Engineer: The target is a putative Fe-S-cluster oxidoreductase from Archaeoglobales: MRIDCRIDGEFCGKCCYETEMPLSKSDIERITSLGYNESEFAVEVNGVKQLRNVDGRCFFLEDNICTIYPYRPEGCRIYPFIYDEERDRIIVDEICPKKDEIERSISHEEIKKIFNRLIRLIKEIYG

The starting binder is a nanobody, numbered sequentially along its chain: QVQLVESGGGLVQPGGSLRLSCVASGFTLSYFSMNWFRQAPGKEREFVAGVSASGSSTYYADSVKGRFTVSRDDAKNTVYLQMNSLKPEDTGVYYCKREPSGFIKSLWGQGTQVTVSS

Modelled complex:
């Protein structure tokens, strides 16, 4: 399923506020290949690298638009799906304004693919 | 199983002190920013204090600045809230919250009751 993050023709951008999105090594390599220095867009916290926030929003967020959208981190590509550790399943983040629409339209096949993709990402970043 | 368990609440007189603890189980605390919230009867849950994952930044609601101190001990998988100079207005259920990581859901504890009254 491809999720349209536009509201009234404009990107929502809500997922890019205070996100603390962890980055895989592959994410960092992809973004640095665009010409960015890692220190511009990432911070390291206890051995885990994550997107830098500037004034409470992602370094790449300008006018509610991700300036690197086609190249964004894998976690941002999977978003608004997030991992619920208590139930060992994916859920749609409650802050997403399209949560109900997404939950009504997603198939079991898509859920399984997203779950596997997210579990692989978690293993890649946290081990 | 993943959980947060608060303790240390109780009945205390105005001007007294309490130290709350929040013990994490089933995950590594050091990867996450942690917050304390409180809820008085009939009111919405409100932010009290927070500490960043690295421990380098702490944040406080204006109503508790100078009286409350948040801290973390990642070796013990525990977050603390030291509450001094308690006022009746501090009465409520105090909750520990693990902030989301961007693709891992936030987590709430069950809460611990704090009552400040003479």
């Amino acid at each position: 399923m491809r999720i349209d993050c536009r509201i009234d023709g404009e990107f929502c951008g809500k997922c890019c506020y205070e996100t603390e999105m962890p980055l895989s090594k592959s994410d960092i390599e992809r973004i640095t290949s665009l010409g960015y220095n890692e220190s511009e867009f990432a911070v390291e916290v206890n051995g885990v690298k994550q997107l830098r926030n500037v004034d409470g929003r992602c370094f790449f967020l300008e006018d509610n638009i991700c300036t690197i959208y086609p190249y964004r981190p894998e976690g941002c590509r999977i978003y608004p799906f997030i991992y619920d550790e208590e139930r060992d399943r994916i859920i749609v983040d409650e802050i997403c304004p399209k949560k109900d629409e997404i939950e009504r339209s997603i198939s079991h096949e898509e859920i399984k693919k997203i779950f596997n993709r997210l579990i692989r990402l978690i293993k890649e970043i946290y081990g | 199983q993943v959980q947060l368990v608060e303790s240390g609440g109780g009945l205390v007189q105005p001007g007294g002190s309490l130290r709350l603890s929040c013990v994490a189980s089933g995950f590594t605390l050091s990867y996450f920013s942690m917050n304390w919230f409180r809820q008085a009867p009939g009111k919405e849950r409100e932010f009290v204090a927070g500490v960043s994952a690295s421990g380098s930044s702490t944040y406080y609601a204006d109503s508790v600045k100078g009286r409350f101190t948040v801290s973390r001990d990642d070796a013990k998988n525990t977050v603390y809230l030291q509450m001094n100079s308690l006022k009746p207005e501090d009465t409520g259920v105090y909750y520990c919250k693990r902030e989301p990581s961007g693709f891992i859901k936030s987590l709430w504890g069950q809460g611990t009751q704090v009552t400040v009254s003479s």

Analyst: Every structure and binding outcome here comes from computation rather than experiment.

Engineer: The first design is Phe103Met/Ile104Leu, in the binder's CDR3. Phe103 sits against the target's Met21, Pro22 and helical Leu118, Leu121, Ile122, Ile125 and Tyr126, while Ile104 touches Glu85 and Tyr126. Should it bind worse than the start?

Analyst: No, it is predicted to bind better, and becomes the current lead. Met103 loses the target's Met21 but keeps the other contacts, including a backbone hydrogen bond with Tyr83. Leu104 lies against Tyr83 and Glu85. Flexible methionine may suit this hydrophobic patch, though either swap could be responsible.

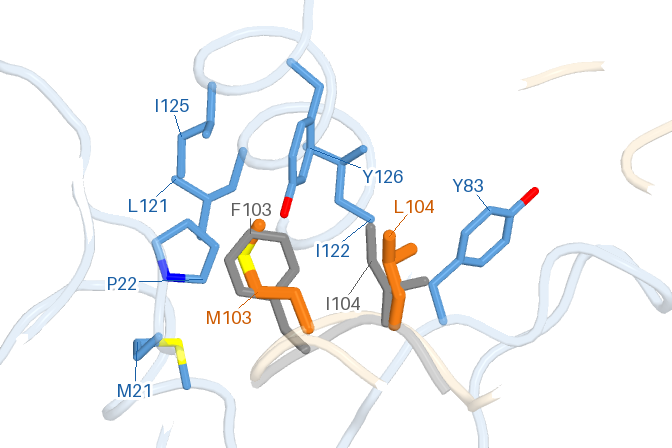
Phe103Met/Ile104Leu near the target's Pro22, Tyr83 and Ile122, with old side chains gray, new ones orange and target residues blue. Each close-up shows one of several predicted models, with close polar atoms joined by dashes; the discussion ignores those that don't recur across predictions.

Engineer: Also in CDR3, Gly102 only grazes the target around Met21 and Tyr79, and Leu107 touches its Glu86. Does Gly102Arg/Leu107Ile improve binding?

Analyst: Yes, by prediction, and both swaps carry forward. Arg102 reaches the target's Cys15, Met21 and Tyr79 and hydrogen-bonds to the Tyr17 backbone, while Ile107 makes only faint contact. Arginine plausibly fills space that glycine leaves empty, but the swaps are not separated.

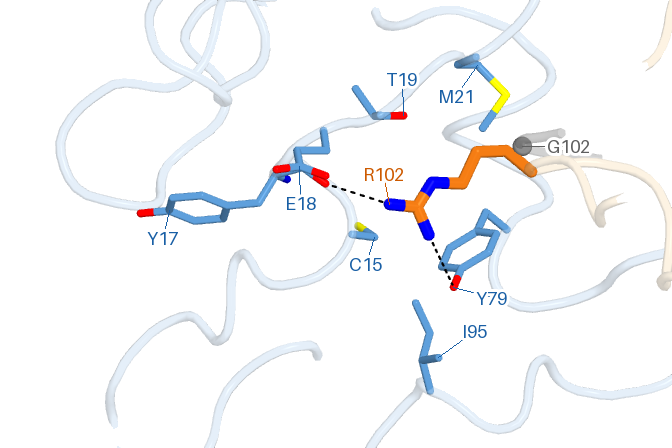
Gly102Arg with the target's Cys15, Tyr17, Met21 and Tyr79.

Engineer: In the current lead, Leu104 rests on the target's Tyr83, Glu85 and Tyr126. Does Leu104Glu give the target a stronger partner?

Analyst: No, a far weaker one is predicted, so leucine stays. The complex cannot be modelled reliably, leaving no new contacts to read. Putting a negative charge among aromatic rings and beside Glu85 is probably costly.

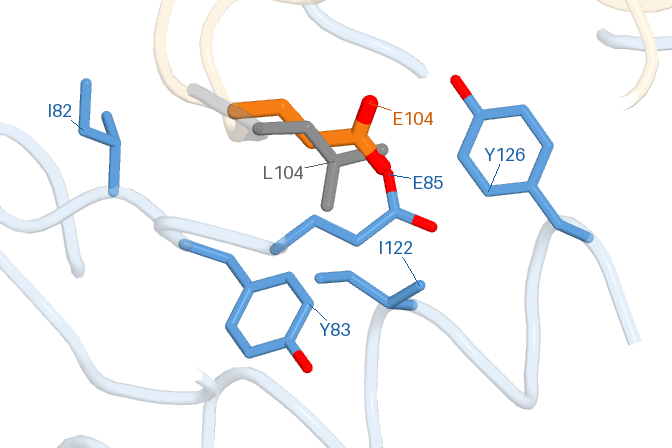
Leu104Glu with the target's Tyr83, Glu85 and Tyr126.

Engineer: Pro100, in CDR3, has no consistent contact with the target. Which way, if any, would Pro100Gln move binding?

Analyst: Upward, in the predictions, making this the current lead. Gln100 lies against the target's Ile82 and hydrogen-bonds to Asp93, and the binder's Arg102 now touches Thr19. Glutamine's reach and amide tip seem to suit neighboring nonpolar and acidic residues.

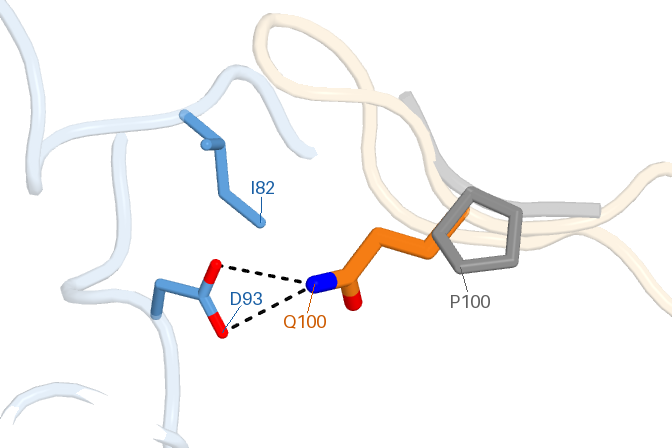
Pro100Gln with the target's Ile82 and Asp93.

Engineer: Ser33, in CDR1, hydrogen-bonds to the target's Glu20 in the starting design but has no steady partner in the current lead. Does Ser33His improve complementarity?

Analyst: Yes, predicted binding improves, and the swap is kept. His33 both hydrogen-bonds to Glu20 and rests against it. The ring probably spans a gap that the shorter serine bridges unreliably.

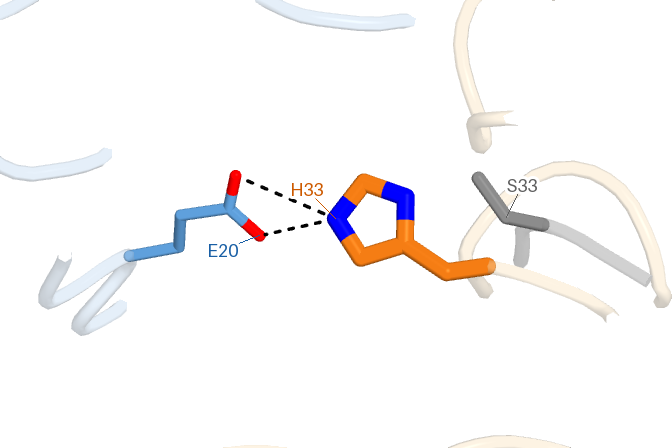
Ser33His with the target's Glu20.

Engineer: The binder's Met103 contacts the target's Pro22, Leu121, Ile122 and Ile125, and pairs with the Tyr83 backbone. Should Met103Arg bind worse than the current lead?

Analyst: Yes, far worse by prediction, so methionine stays. No trustworthy bound arrangement emerges. Arginine is flexible too, but burying its charge in this hydrophobic patch would likely mean shedding water with little in return.

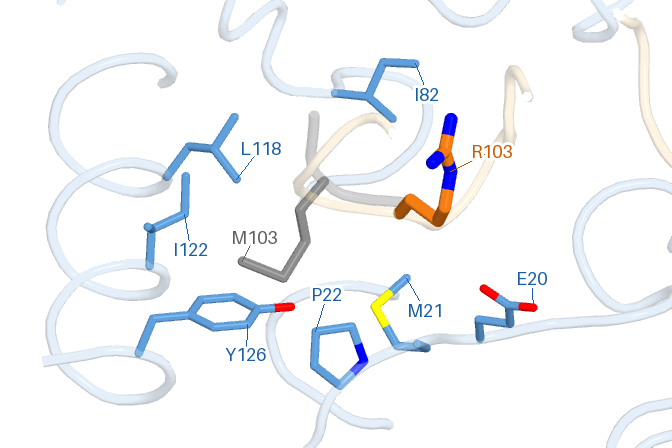
Met103Arg with the target's Pro22, Leu118 and Ile122.

Engineer: Ala53, in CDR2, has a backbone hydrogen bond with the target's Asn46. Does Ala53Ser improve binding?

Analyst: Yes, it is expected to, and it becomes the current lead. Ser53 keeps the same bond and adds nothing visible, so the contacts do not explain the gain.

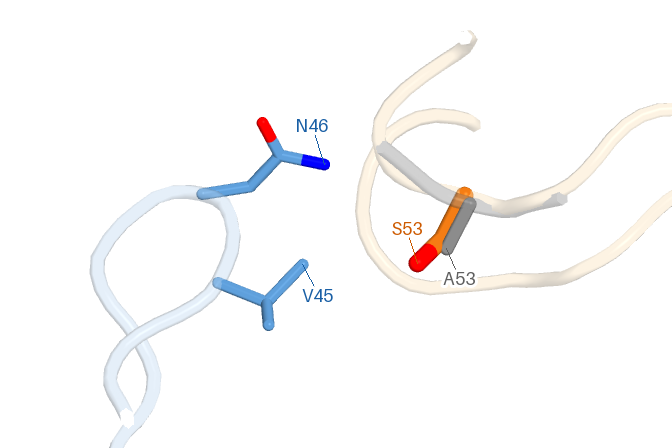
Ala53Ser with the target's Val45 and Asn46.

Engineer: Tyr31, in CDR1, leans on the target's Val48 and Tyr126. Arg102 hydrogen-bonds to the backbone of Cys15 and Tyr17 and touches Met21 and Tyr79. Does Tyr31Phe/Arg102Asn make a stronger partner?

Analyst: No, a roughly equivalent one is predicted, and the current lead stands. Phe31 keeps tyrosine's contacts. Asn102 bonds to the target's Glu20 backbone instead, touching Glu20 and Met21, while the binder's Met103 gains Ile125 and Tyr126. These contacts may offset those lost with arginine.

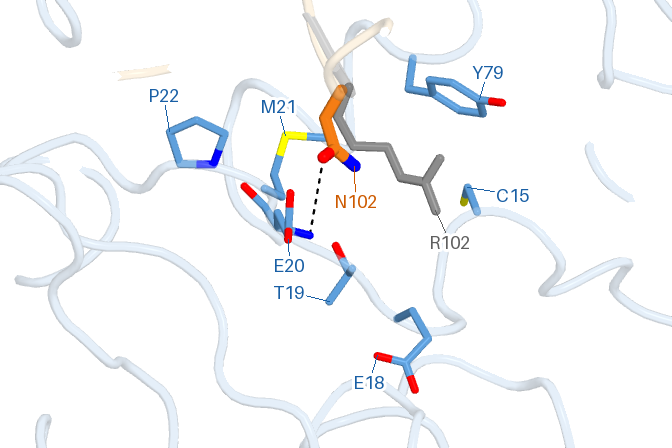
Arg102Asn with the target's Cys15, Glu20, Met21 and Tyr79.

Engineer: In CDR3, Lys105 pairs backbones with the target's Tyr83 and touches Asp84 and Ile91, close to the like-charged Arg87. Ile107 touches Glu86. Which way would Lys105Trp/Ile107Arg move binding?

Analyst: Sharply downward in the predictions, so neither swap is kept. The binder has no dependable placement. Bulky tryptophan might disrupt the backbone pairing, or the new arginine might fit poorly, but the blame cannot be assigned.

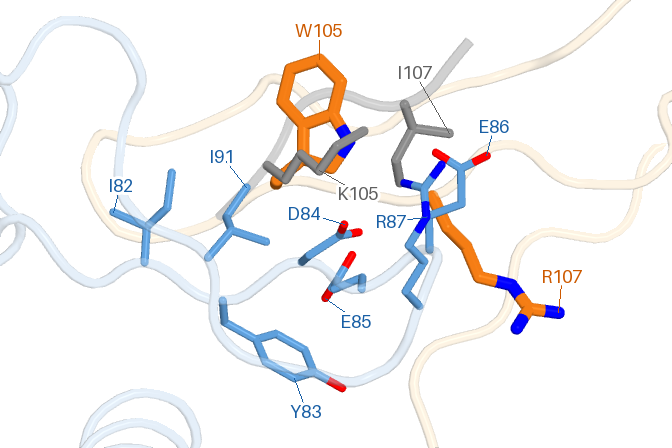
Lys105Trp/Ile107Arg with the target's Tyr83, Asp84, Glu86 and Arg87.

Engineer: Ser30, in CDR1, touches the target's Asn46 and has a backbone hydrogen bond with it. Arg102 still bonds to Cys15 and Tyr17. Does Ser30Asp/Arg102Lys improve complementarity?

Analyst: No, predicted binding worsens, and the current lead stays. Asp30 retains the bond but loses the close packing with Asn46. Lys102 bonds to the target's Cys15 backbone and touches Thr19, Met21 and Tyr79, but lacks the Tyr17 bond. Either loss could matter; preserving the positive charge does not rescue this pair.

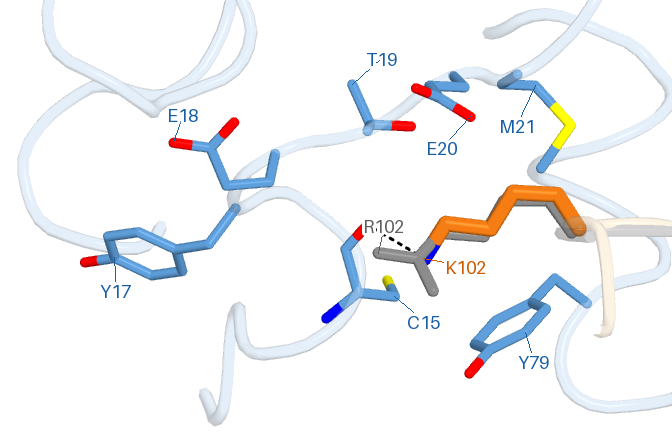
Arg102Lys with the target's Cys15, Tyr17, Met21 and Tyr79.

Engineer: In CDR1, Ser30 meets the target's Asn46, and His33 bonds to and rests against Glu20. Should Ser30Val/His33Trp bind worse than the current lead?

Analyst: Yes, it is predicted to be far worse, and is dropped. Val30 preserves the Asn46 contacts, but Trp33 hardly reaches Glu20, and the binder's Ile107 loses Glu86. The missing Glu20 bond is a plausible cause, although valine may contribute.

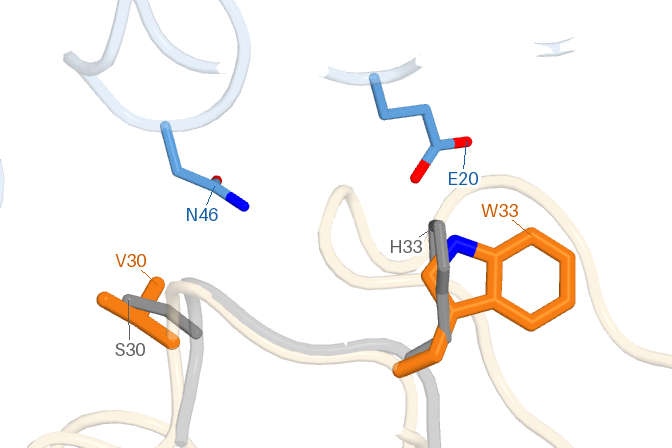
Ser30Val/His33Trp with the target's Glu20 and Asn46.

Engineer: The binder's Ser53 has just its backbone hydrogen bond with the target's Asn46. Does Ser53Asp improve binding?

Analyst: No, it is computed to be roughly neutral, so serine stays. Asp53 keeps the bond and touches the target's Val45, but brings negative charge near Glu20, and the binder's Met103 loses Leu118. The gains and losses may cancel.

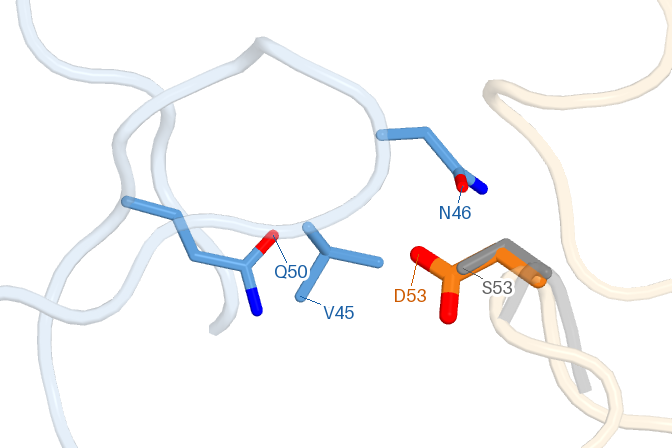
Ser53Asp with the target's Val45, Asn46 and Gln50.

Engineer: The binder's Tyr31 sits against the target's Val48 and Tyr126. Does Tyr31Phe alone make a stronger partner?

Analyst: No, a comparable one is predicted, and tyrosine stays. Phe31 keeps both contacts, suggesting that the hydroxyl adds little. It also suggests that Arg102Asn is close to neutral in the earlier pair.

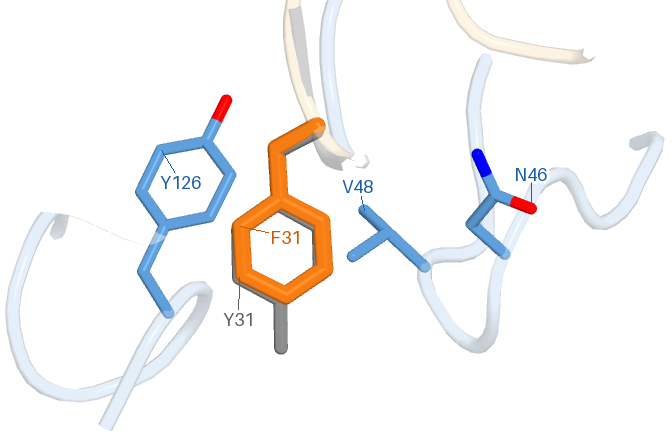
Tyr31Phe with the target's Asn46, Val48 and Tyr126.

Engineer: With the binder's Tyr31 on the target's Val48 and Tyr126, and His33 bonded to and resting on Glu20, which way would Tyr31Met/His33Tyr move binding?

Analyst: Far downward, by prediction, so the current lead holds. Met31 keeps Tyr126 but loses Val48. Tyr33 still hydrogen-bonds to Glu20 but no longer nestles against it, and the binder's Leu104 loses the target's Ile122. Shape probably matters beyond the bond itself, though neither swap is isolated.

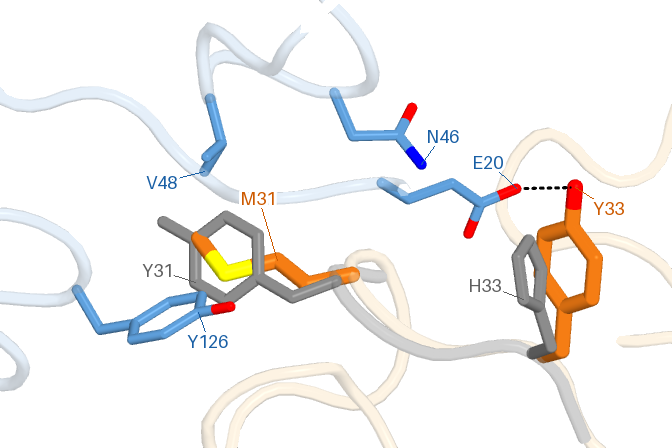
Tyr31Met/His33Tyr with the target's Glu20, Val48 and Tyr126.

Engineer: The binder's Lys105 pairs with the target's Tyr83 backbone and touches Asp84 and Ile91, near Arg87. Does Lys105Arg improve complementarity?

Analyst: No, predicted binding is essentially unchanged, so lysine stays. Arg105 keeps those contacts and adds a salt bridge with Asp84, but remains near Arg87, while the binder's Leu104 loses Ile122. An exposed salt bridge competes with water and may add little.

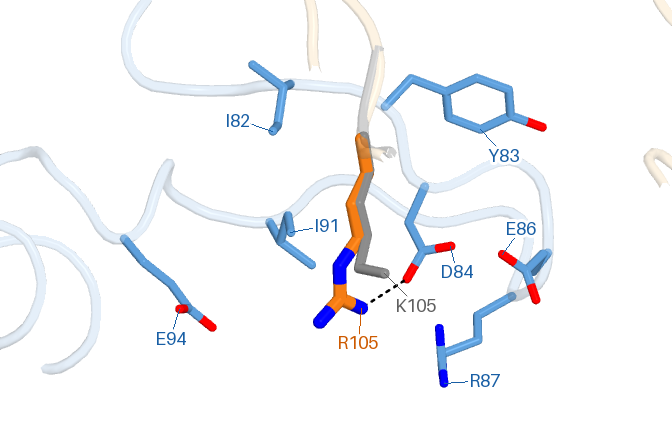
Lys105Arg with the target's Tyr83, Asp84, Arg87 and Ile91.

Engineer: Which design comes out best overall?

Analyst: The one carrying Ser33His/Ala53Ser/Pro100Gln/Gly102Arg/Phe103Met/Ile104Leu/Leu107Ile. It has a confidently modelled interface and is predicted to bind far better than the start: QVQLVESGGGLVQPGGSLRLSCVASGFTLSYFHMNWFRQAPGKEREFVAGVSSSGSSTYYADSVKGRFTVSRDDAKNTVYLQMNSLKPEDTGVYYCKREQSRMLKSIWGQGTQVTVSS

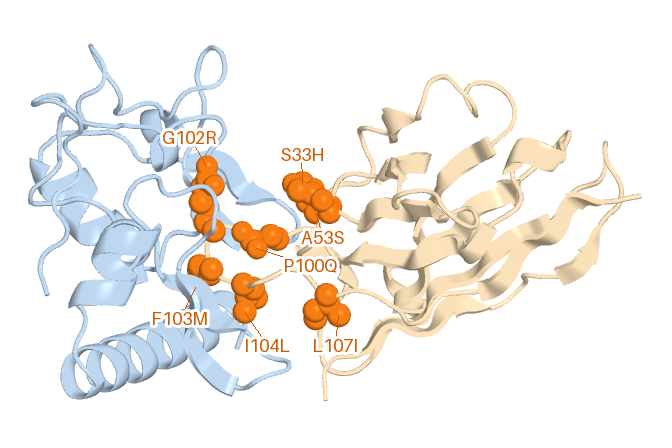
The whole final complex, with the target pale blue, the binder pale orange and side chains that differ from the start as orange spheres.

Engineer: What does this target want from a binder?

Analyst: The predictions favor a CDR3 whose positions 103 and 105 pair backbones with the target's Tyr83. Binder positions 103 and 104 want hydrophobic side chains, here methionine and leucine, facing the target's Pro22, Tyr83 and the helix around Ile122. Glutamine at 100 reaches Asp93. Position 102 appears to suit a side chain that bonds to the target's loop backbone, either arginine or probably asparagine. Lysine and arginine serve equally at 105. The binder's Arg98 forms a salt bridge with the target's Glu85 in both the starting and final designs, though it is never varied.

Outside CDR3, the predictions favor an aromatic ring at binder position 31 against the target's Val48 and Tyr126, histidine at 33 against Glu20, and serine at 30 and 53 beside Asn46, with aspartate tolerated at 53. They argue most clearly against arginine at 103 and glutamate at 104, which bring charge to largely hydrophobic surfaces. Larger rings at 33 and tryptophan at 105 also look risky, though that evidence comes only from paired swaps.